# Side-chain changes in a minibinder against PTS sugar transporter subunit IIA

The binding site on PTS sugar transporter subunit IIA poses a mixed chemical problem. Nonpolar side chains lie among carboxylates, amides and exposed backbone groups, so a binder must cover greasy surface while accommodating polar groups that are costly to remove from water.

Target sequence: MTKGVTYSIITAVPGDVVSLDNVSDEVFASRALGEGVGIIPKTGTITAPVSGTVSVVQKAGHAYAISTTDGLDVLIHVGIDTVELEGKGFEPKVLVGQVVTAGDILAVVDLDTIKSAGFDPTTLIVVTNTQDFSSVKPLFDFEAMATSTIIEVIK

Starting design, a helical minibinder of 79 residues: MSEEEKEEMRRRILEVLERVERGGGPAEAVELMYEEKNPDVLLFLIAIVIILMRAPGRDPEEVRRNLRRFIDRLREVLR

Computed backbone of the complex, before any changes:
């Protein structure tokens, strides 16, 4: 008998969804930070992939975490190595402790700034507590629109 | 990542965990997260902060177990 509640994590940005196997960053690709996907972004508006409470807003504005009441911890990391931009091109729109609904704006990011500086703009969405769930299943090799599901979780 | 880089990363992360235990909470981890410039070390600090931010109201043993599980996973990756 299969048992469990299914949760959907939606994209944080429209774009091409790729497997973590195809992300150049070894830490993400190894799943050291959990299961997830990379998204090659078409726009710079980053939105909440889940409803919950914002637990991390990195000073450089490139990384956000949301914790849900159902126990999911979701990391949203804009670009690869982008802490090195020291905030250039990143405009956070939320604060730690803020309650958000899926689809709410987390940040506005200037993709041209990221690319011009020579950085990969691929946005990583991972479930950092993957081990707490029966299944964390990334969905990839498609173009995500706003509200597209990218990760299915079974508790 | 080179073997030297992996070893340095392991050492810095263990140092962070020791400092968090001495400082008695997540404030030390958040400060270290905001100061860290190395992108890979920063990813692990963020993961540690995420674990610690759930700590209010949680069993201290559960928090320590979650941190231990993260460290074990890290050792597998950085082997």
């Amino acid at each position: 008998m299969t048992k469990g509640v299914t949760y959907s994590i939606i994209t944080a940005v429209p774009g091409d969804v790729v497997s973590l196997d195809n992300v150049s960053d070894e830490v993400f690709a190894s799943r050291a930070l959990g299961e997830g996907v990379g998204i090659i972004p078409k726009t710079g508006t980053i939105t909440a992939p889940v409803s919950g409470t914002v637990s991390v807003v990195q000073k450089a504005g490139h990384a956000y975490a949301i914790s849900t009441t159902d126990g999911l911890d979701v990391l949203i990391h804009v670009g690869i190595d982008t802490v090195e931009l020291e905030g250039k091109g990143f405009e956070p729109k939320v604060l730690v402790g803020q309650v958000v609904t899926a689809g709410d704006i987390l940040a506005v990011v200037d993709l041209d700034t990221i690319k011009s500086a020579g950085f990969d703009p691929t946005t990583l969405i991972v479930v950092t507590n993957t081990q707490d769930f029966s299944s964390v299943k990334p969905l990839f090799d498609f173009e995500a629109m706003a509200t597209s599901t990218i990760i299915e979780v079974i508790k | 990542m080179s073997e030297e880089e992996k070893e340095e990363m392991r050492r810095r992360i263990l140092e962070v965990l020791e400092r968090v235990e001495r400082g008695g909470g997540p404030a030390e981890a958040v400060e270290l997260m905001y100061e860290e410039k190395n992108p890979d070390v920063l990813l692990f600090l963020i993961a540690i902060v995420i674990i610690l931010m759930r700590a209010p109201g949680r069993d201290p043993e559960e928090v320590r177990r979650n941190l231990r599980r993260f460290i074990d996973r890290l050792r597998e990756v950085l082997r």

All structures and outcomes are computed rather than measured, with binding judged from each variant's predicted interface. Each variant is built on and compared with the reference, the best design so far, and its changes carry forward only if it becomes the new reference.

## 1. P39D and V77L

P39D with V77L: no change in predicted binding. In binder helix 3, Pro39 rests against target Asp81, Val83 and Glu84. Aspartate loses the Val83 contact and brings negative charge near both carboxylates, while Leu77 in helix 4 loosens contact with target Ser30 and Ala32. Both look unfavorable, yet the pair is tolerated.

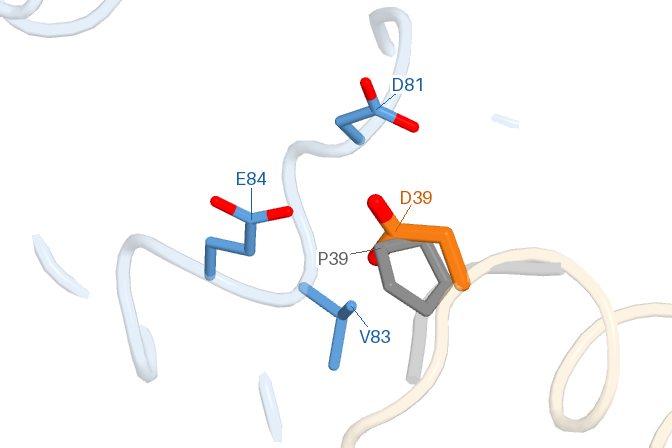
P39D beside target Asp81, Val83 and Glu84, with the old side chain gray, the new one orange and target residues blue. These views use one predicted model apiece and draw its polar contacts as dashes; the discussion ignores those that don't recur across predictions.

## 2. M1R and R69H

The binder with M1R and R69H is predicted to match the reference. Its N-terminal Arg1 gains a salt bridge to target Glu26, while His69 in helix 4 gives up the one to target Asp132. The effects may cancel, or neither bridge may matter much.

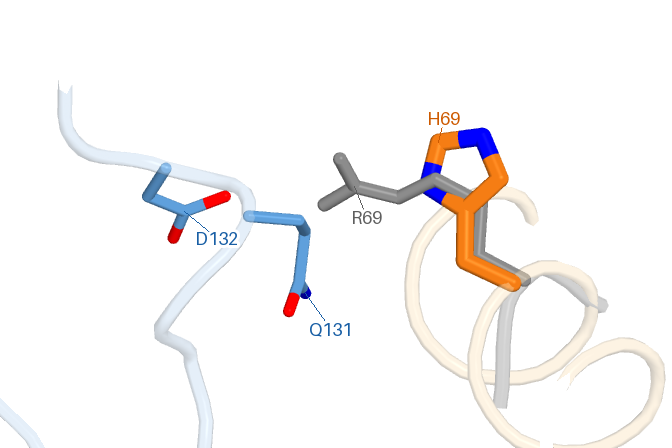
R69H near target Gln131 and Asp132.

## 3. M1G and Y34I

M1G with Y34I — predicted call: worse. Tyr34, in binder helix 2, hydrogen-bonds to the backbone of target Val57 and lies against Gln58 and Lys59. Isoleucine, shorter and lacking a hydroxyl, only grazes the latter two. This loss seems the likelier cause, since Gly1 gains a backbone hydrogen bond to target Glu26, but the changes are not separated.

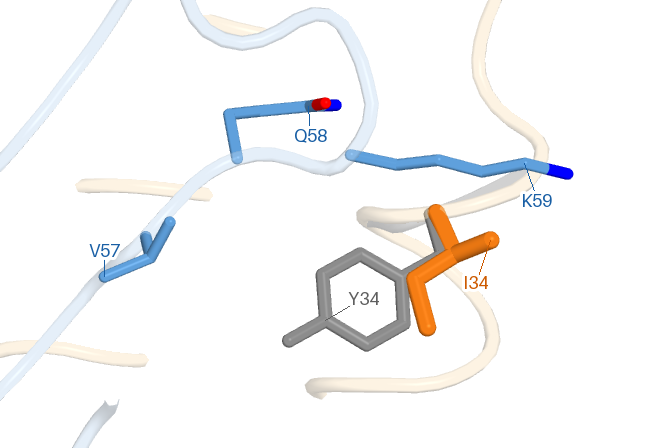
Y34I beside target Val57, Gln58 and Lys59.

## 4. Y34K and R54E

Y34K with R54E: a far worse binder in the prediction. Arg54, in binder helix 3, forms a salt bridge with target Asp73 and hydrogen bonds to the Thr68 and Leu72 backbones. The variant cannot be placed reliably, so its contacts are unknown. Glutamate plausibly repels Asp73, compounding the loss of the binder's Tyr34 ring.

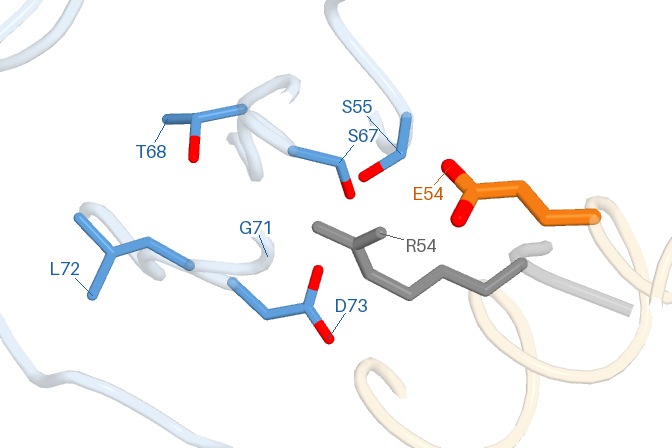
R54E, overlaid on the reference pose, near target Thr68, Leu72 and Asp73.

## 5. L42Y

The binder with L42Y is expected to underperform the reference. Leu42 in helix 3 sits against target Gln58 and Val83, and tyrosine keeps both while adding a hydrogen bond to His62. However, binder Met33 loses its backbone bond to target Gln58, and Pro39 leaves target Val83 and Glu84, suggesting that the larger ring displaces its neighbors.

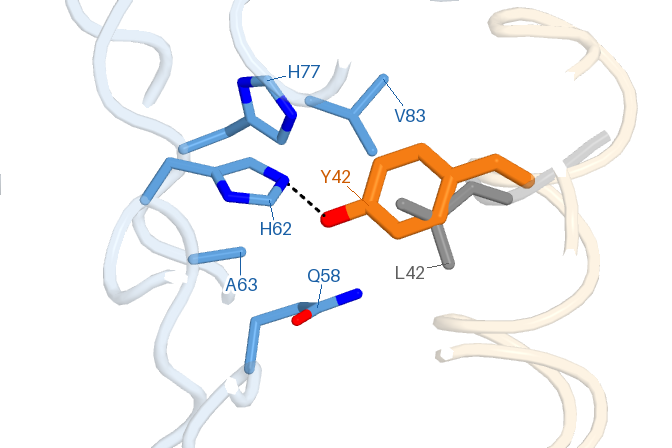
L42Y among target Gln58, His62 and Val83.

## 6. M1F and K37R

M1F with K37R — computed call: no difference. Binder Phe1 gains contact with target Glu26 and Val27, including a backbone hydrogen bond to Glu26, while loop residue 37 stays peripheral. Binder Arg54 loses its bonds to the target backbone, possibly offsetting any gain.

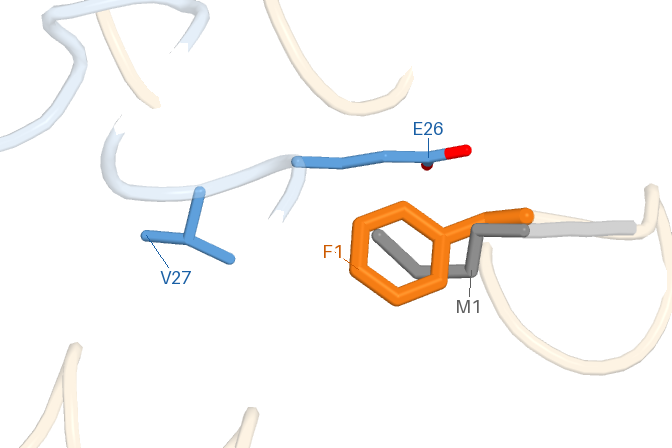
M1F beside target Glu26 and Val27.

## 7. M33F and R73M

M33F with R73M: weaker predicted binding. In binder helix 2, Phe33 preserves methionine's contacts with target Val56 and Gln58. In helix 4, Met73 touches target Ala32 but cannot replace arginine's hydrogen bonds to the Ala32 backbone and Gln131. Either that loss or the added bulk at position 33 could be responsible.

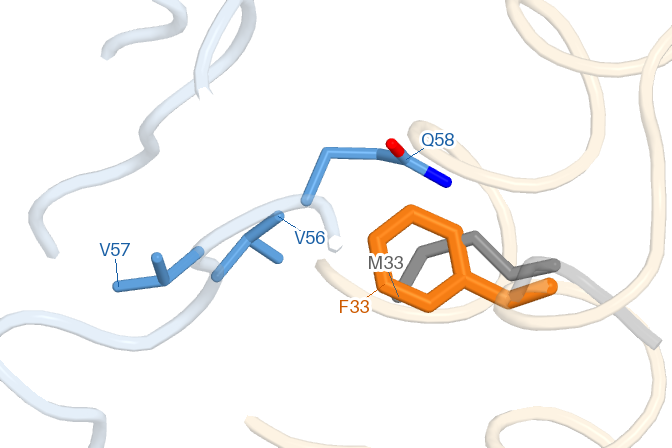
M33F beside target Val56, Val57 and Gln58.

## 8. L43V

The binder with L43V matches the reference in modelled binding. Leu43 in helix 3 occupies a largely nonpolar patch formed by target Val27, Phe28, Leu33 and His77. The shorter valine reaches only Phe28 and Leu33, which apparently suffices.

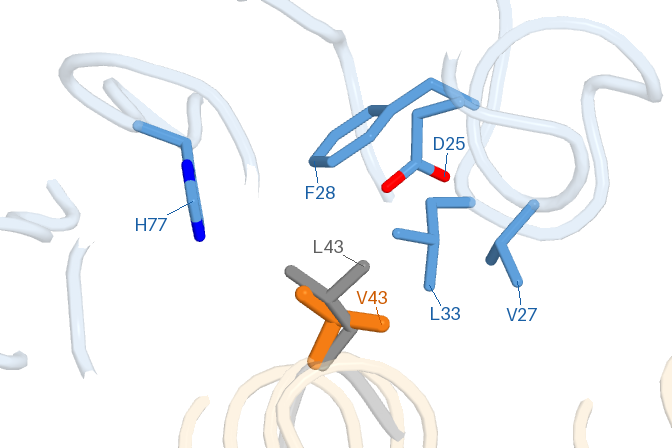
L43V against target Val27, Phe28, Leu33 and His77.

## 9. M33L and Y34V

M33L with Y34V — predicted call: far worse. The binder's new Leu33 keeps the backbone bond to target Gln58 but leaves Val56. Binder Val34 loses tyrosine's bond to target Val57 and scarcely reaches Lys59. Weakening two adjacent contacts probably costs helix 2 much of its hold.

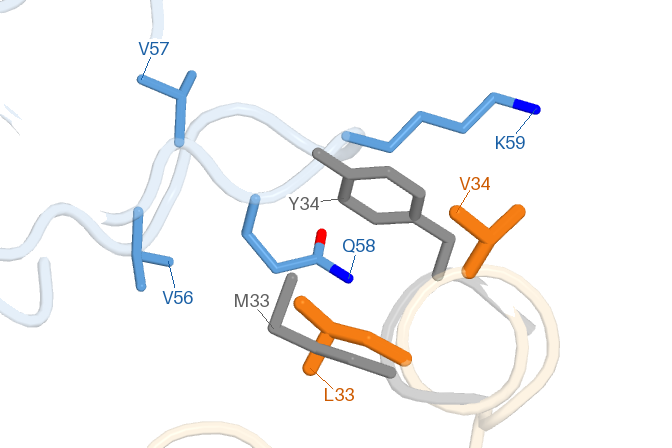
Y34V and M33L along target Val56 to Lys59.

## 10. L42A and L43I

L42A with L43I: no change in expected binding. Binder Ala42 gives up target Gln58 and Val83, while Ile43 retains target Phe28 and Leu33. New contacts from binder Met33 to target Gln58 and binder Ile50 to target Leu75 may compensate, or Leu42 may simply contribute little.

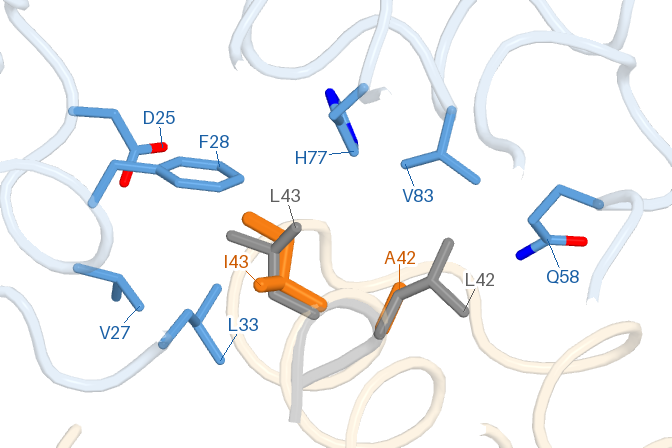
L43I and L42A near target Phe28, Leu33, Gln58 and Val83.

## 11. M33L and R54Y

The binder with M33L and R54Y is predicted to fall far short of the reference. Tyr54 touches target Ser55, abandoning the Asp73 salt bridge and the backbone bonds. Binder Leu33 keeps target Val56 this time, although Tyr34 loses its bond to target Val57. Leaving Asp73 unpartnered may be costly, but both variants containing M33L fare badly, so the cause is unresolved.

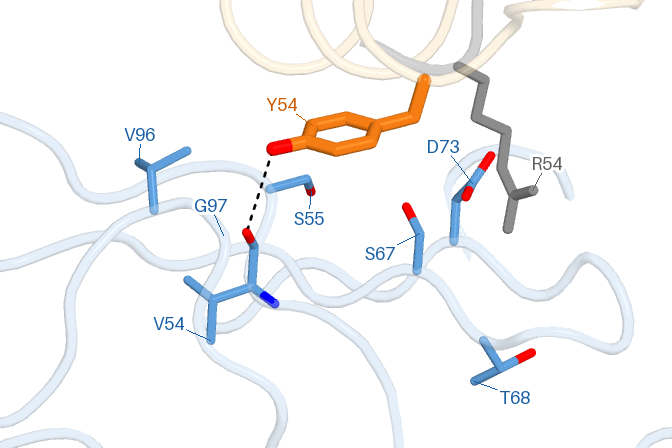
R54Y near target Ser55, Thr68 and Asp73.

## 12. L43F

L43F — modelled call: worse. Phenylalanine keeps leucine's partners, target Val27, Phe28, Leu33 and His77, and also reaches Asp25. No lost contact explains the decline. Since valine and isoleucine are tolerated here, the rigid ring may be too bulky for this patch.

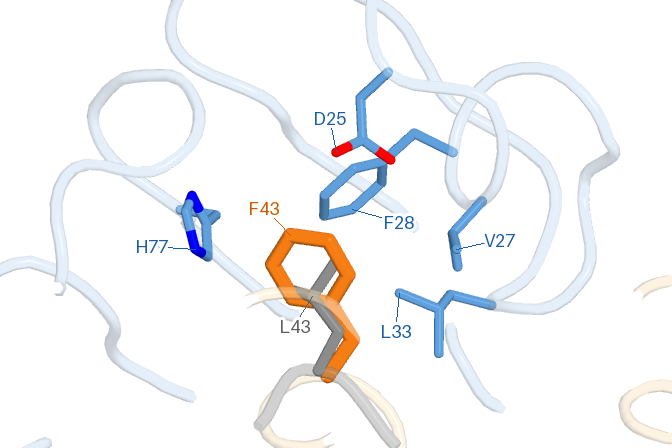
L43F among target Asp25, Val27, Phe28, Leu33 and His77.

## 13. F70W

F70W: no change in computed binding. Phe70, in binder helix 4, only brushes target Ala32 and Leu33, whereas the larger tryptophan settles against both. Binder Arg73 loses its hydrogen bond to the Ala32 backbone, perhaps cancelling the benefit.

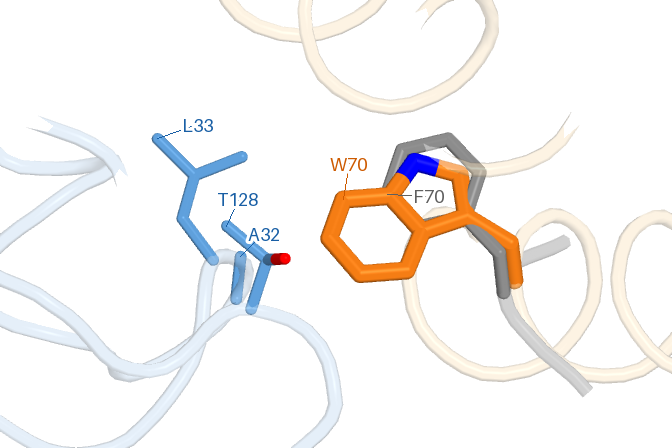
F70W near target Ala32, Leu33 and Thr128.

## 14. V49I and R69S

The binder with V49I and R69S is predicted to underperform the reference. Ile49 in helix 3 touches target Val56 as valine does, while Ser69 loses the bridge to target Asp132 and finds no stable partner. Variant 2 loses that bridge without a net penalty, so serine's small size or crowding by isoleucine may also matter.

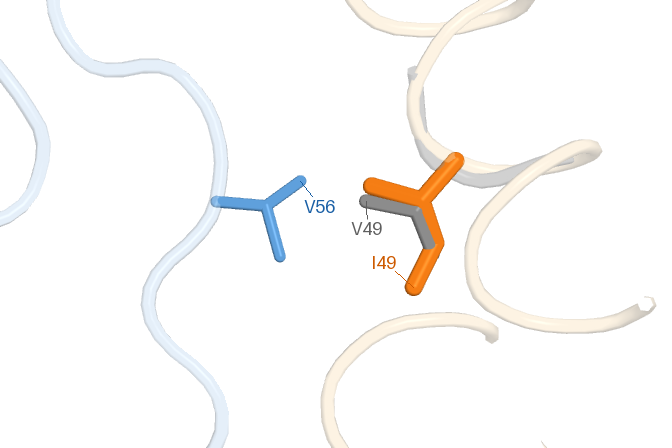
V49I against target Val56.

## 15. P39R and D40E

P39R with D40E — expected call: no difference. Binder Arg39 forms salt bridges with target Asp81 and Glu84, and Glu40 escapes the nearby negative charges of target Asp25 and Asp81. Meanwhile, binder Met33 loses its bond to target Gln58, and Leu43 leaves target His77. These losses, or competition from water, may absorb the benefit of better charge pairing.

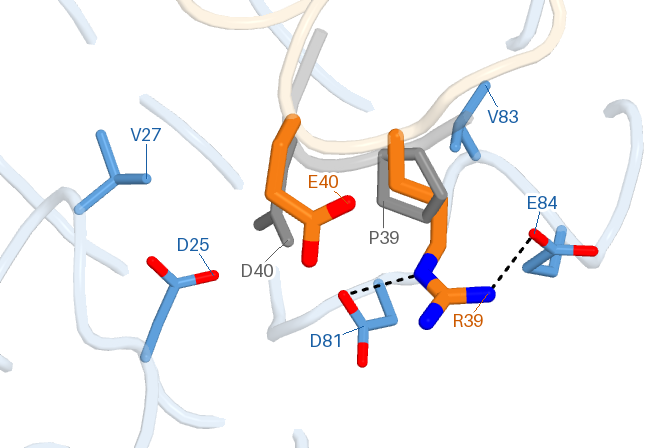
P39R and D40E near target Asp25, Asp81 and Glu84.

## 16. I50L

I50L: predicted binding is unchanged. In binder helix 3, leucine keeps isoleucine's contact with target Ala65 and trades Asp73 for Val56 and Thr128. Helix 2 loses some contact with target Gln58 and Lys59, but either nonpolar isomer appears to fit.

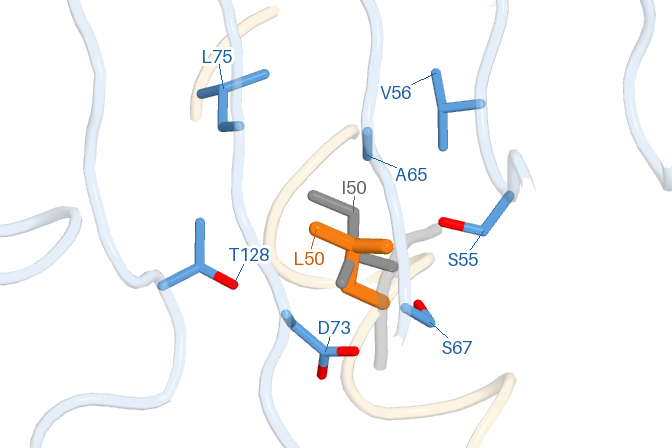
I50L among target Val56, Ala65, Asp73 and Thr128.

## 17. V20I and R69F

The binder with V20I and R69F is predicted to outbind the reference by a wide margin. It becomes the new reference, carrying both changes forward. Phe69 exchanges the salt bridge to target Asp132 for contact with Ala32, plausibly burying nonpolar surface more effectively than arginine, histidine or serine can.

Position 20, in binder helix 1, has no lasting target contact before or after, but could influence the fold, so neither change earns sole credit. The gain comes even though binder Tyr34 and Arg54 lose hydrogen bonds to target Val57 and Leu72, respectively.

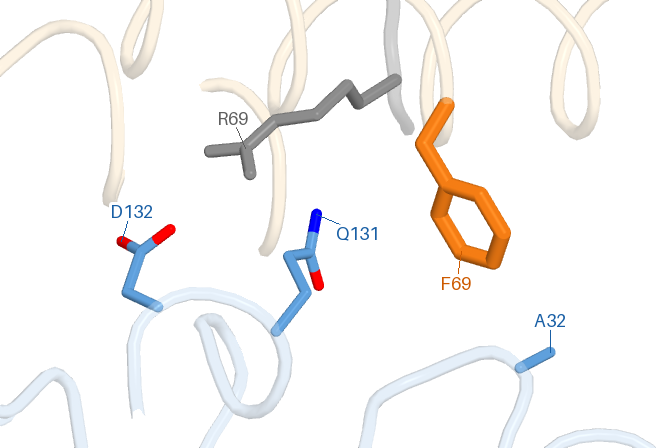
R69F near target Ala32, Gln131 and Asp132.

## 18. R54S

R54S — predicted call: better. This variant becomes the reference. Serine replaces the salt bridge to target Asp73 with a hydrogen bond. Binder loop residue Arg58 gains bonds to the backbones of target Thr68 and Gly71, and binder Ile50 reaches target Leu75. A small hydroxyl side chain may satisfy Asp73 while making room for Arg58, a combination that glutamate and tyrosine are unlikely to offer.

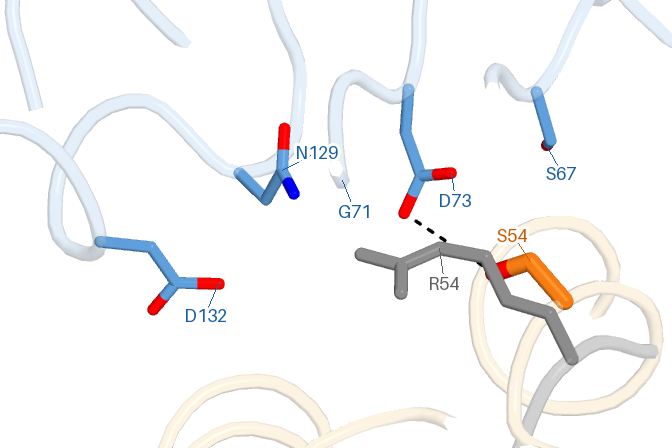
R54S near target Ser67, Gly71 and Asp73.

## 19. E62R

E62R: no change in predicted binding. Glu62, in binder helix 4, pairs with target Lys155 but lies near the like-charged Asp132. Arginine gives up that salt bridge and hydrogen-bonds to the Asp132 backbone, while binder Arg65 gains a bond to the backbone of target Gln131. The trade appears even.

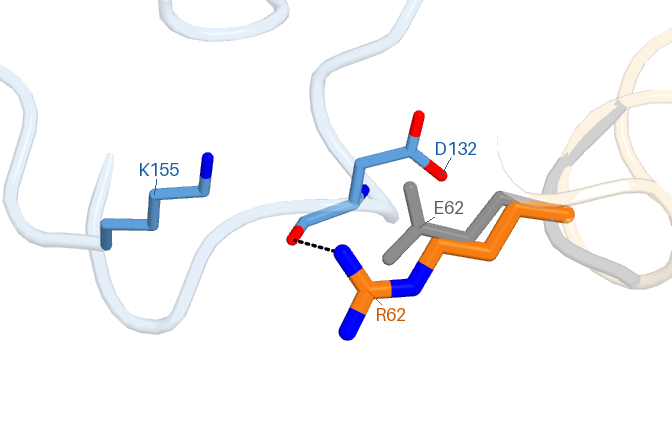
E62R near target Asp132 and Lys155.

## Final design

The best design is variant 18, which carries V20I, R54S and R69F. It is predicted to bind far better than the starting design, and its interface is modelled with confidence.

Final sequence: MSEEEKEEMRRRILEVLERIERGGGPAEAVELMYEEKNPDVLLFLIAIVIILMSAPGRDPEEVRRNLRFFIDRLREVLR

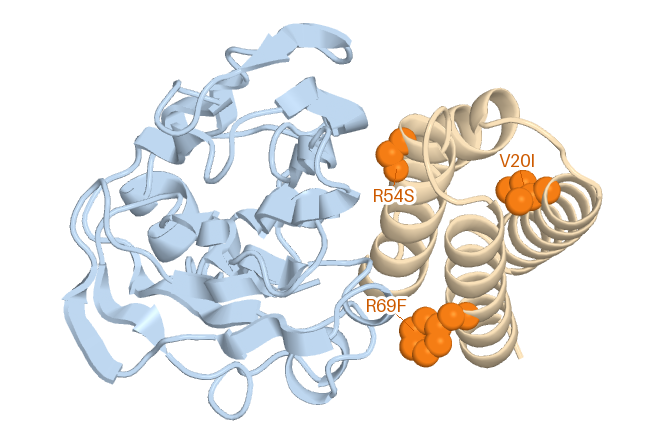
The final complex, with the target pale blue, the binder pale orange and side chains that differ from the start as orange spheres.

## What the target wants from a binder

The predictions favor a nonpolar face on binder helix 3. Leu43 and Phe44 cover the patch around target Val27 and Leu33, while Val49 and Ile50 meet target Val56, Ala65 and Leu75. Aliphatic side chains suit binder positions 42 and 43, where smaller residues are tolerated and the aromatic ones tried lower predicted binding. In helix 2, Met33 and Tyr34 are best retained against target Val56 to Lys59, since every variant that alters either fares worse, though always as part of a pair of changes.

At binder position 54, the predictions favor a small hydrogen-bond donor for target Asp73, with binder Arg58 supplying the salt bridge and backbone bonds. Variants with glutamate or tyrosine at 54, each alongside a helix 2 change, fare far worse. In helix 4, phenylalanine at 69 is favored together with isoleucine at 20 in helix 1. Phe69 is not among the final model's main contacts, however, so any benefit may be indirect. There, helix 4 engages through Phe70 on target Leu33 and Thr128, and through polar Glu62, Arg65 and Asn66 around target Gln131 and Asp132.

Variants that add salt bridges at binder positions 1 or 39 bring no predicted gain. Overall, the predictions favor well-fitted nonpolar side chains and a polar partner for target Asp73 over extra charge pairs or bulky rings at binder positions 42 and 43.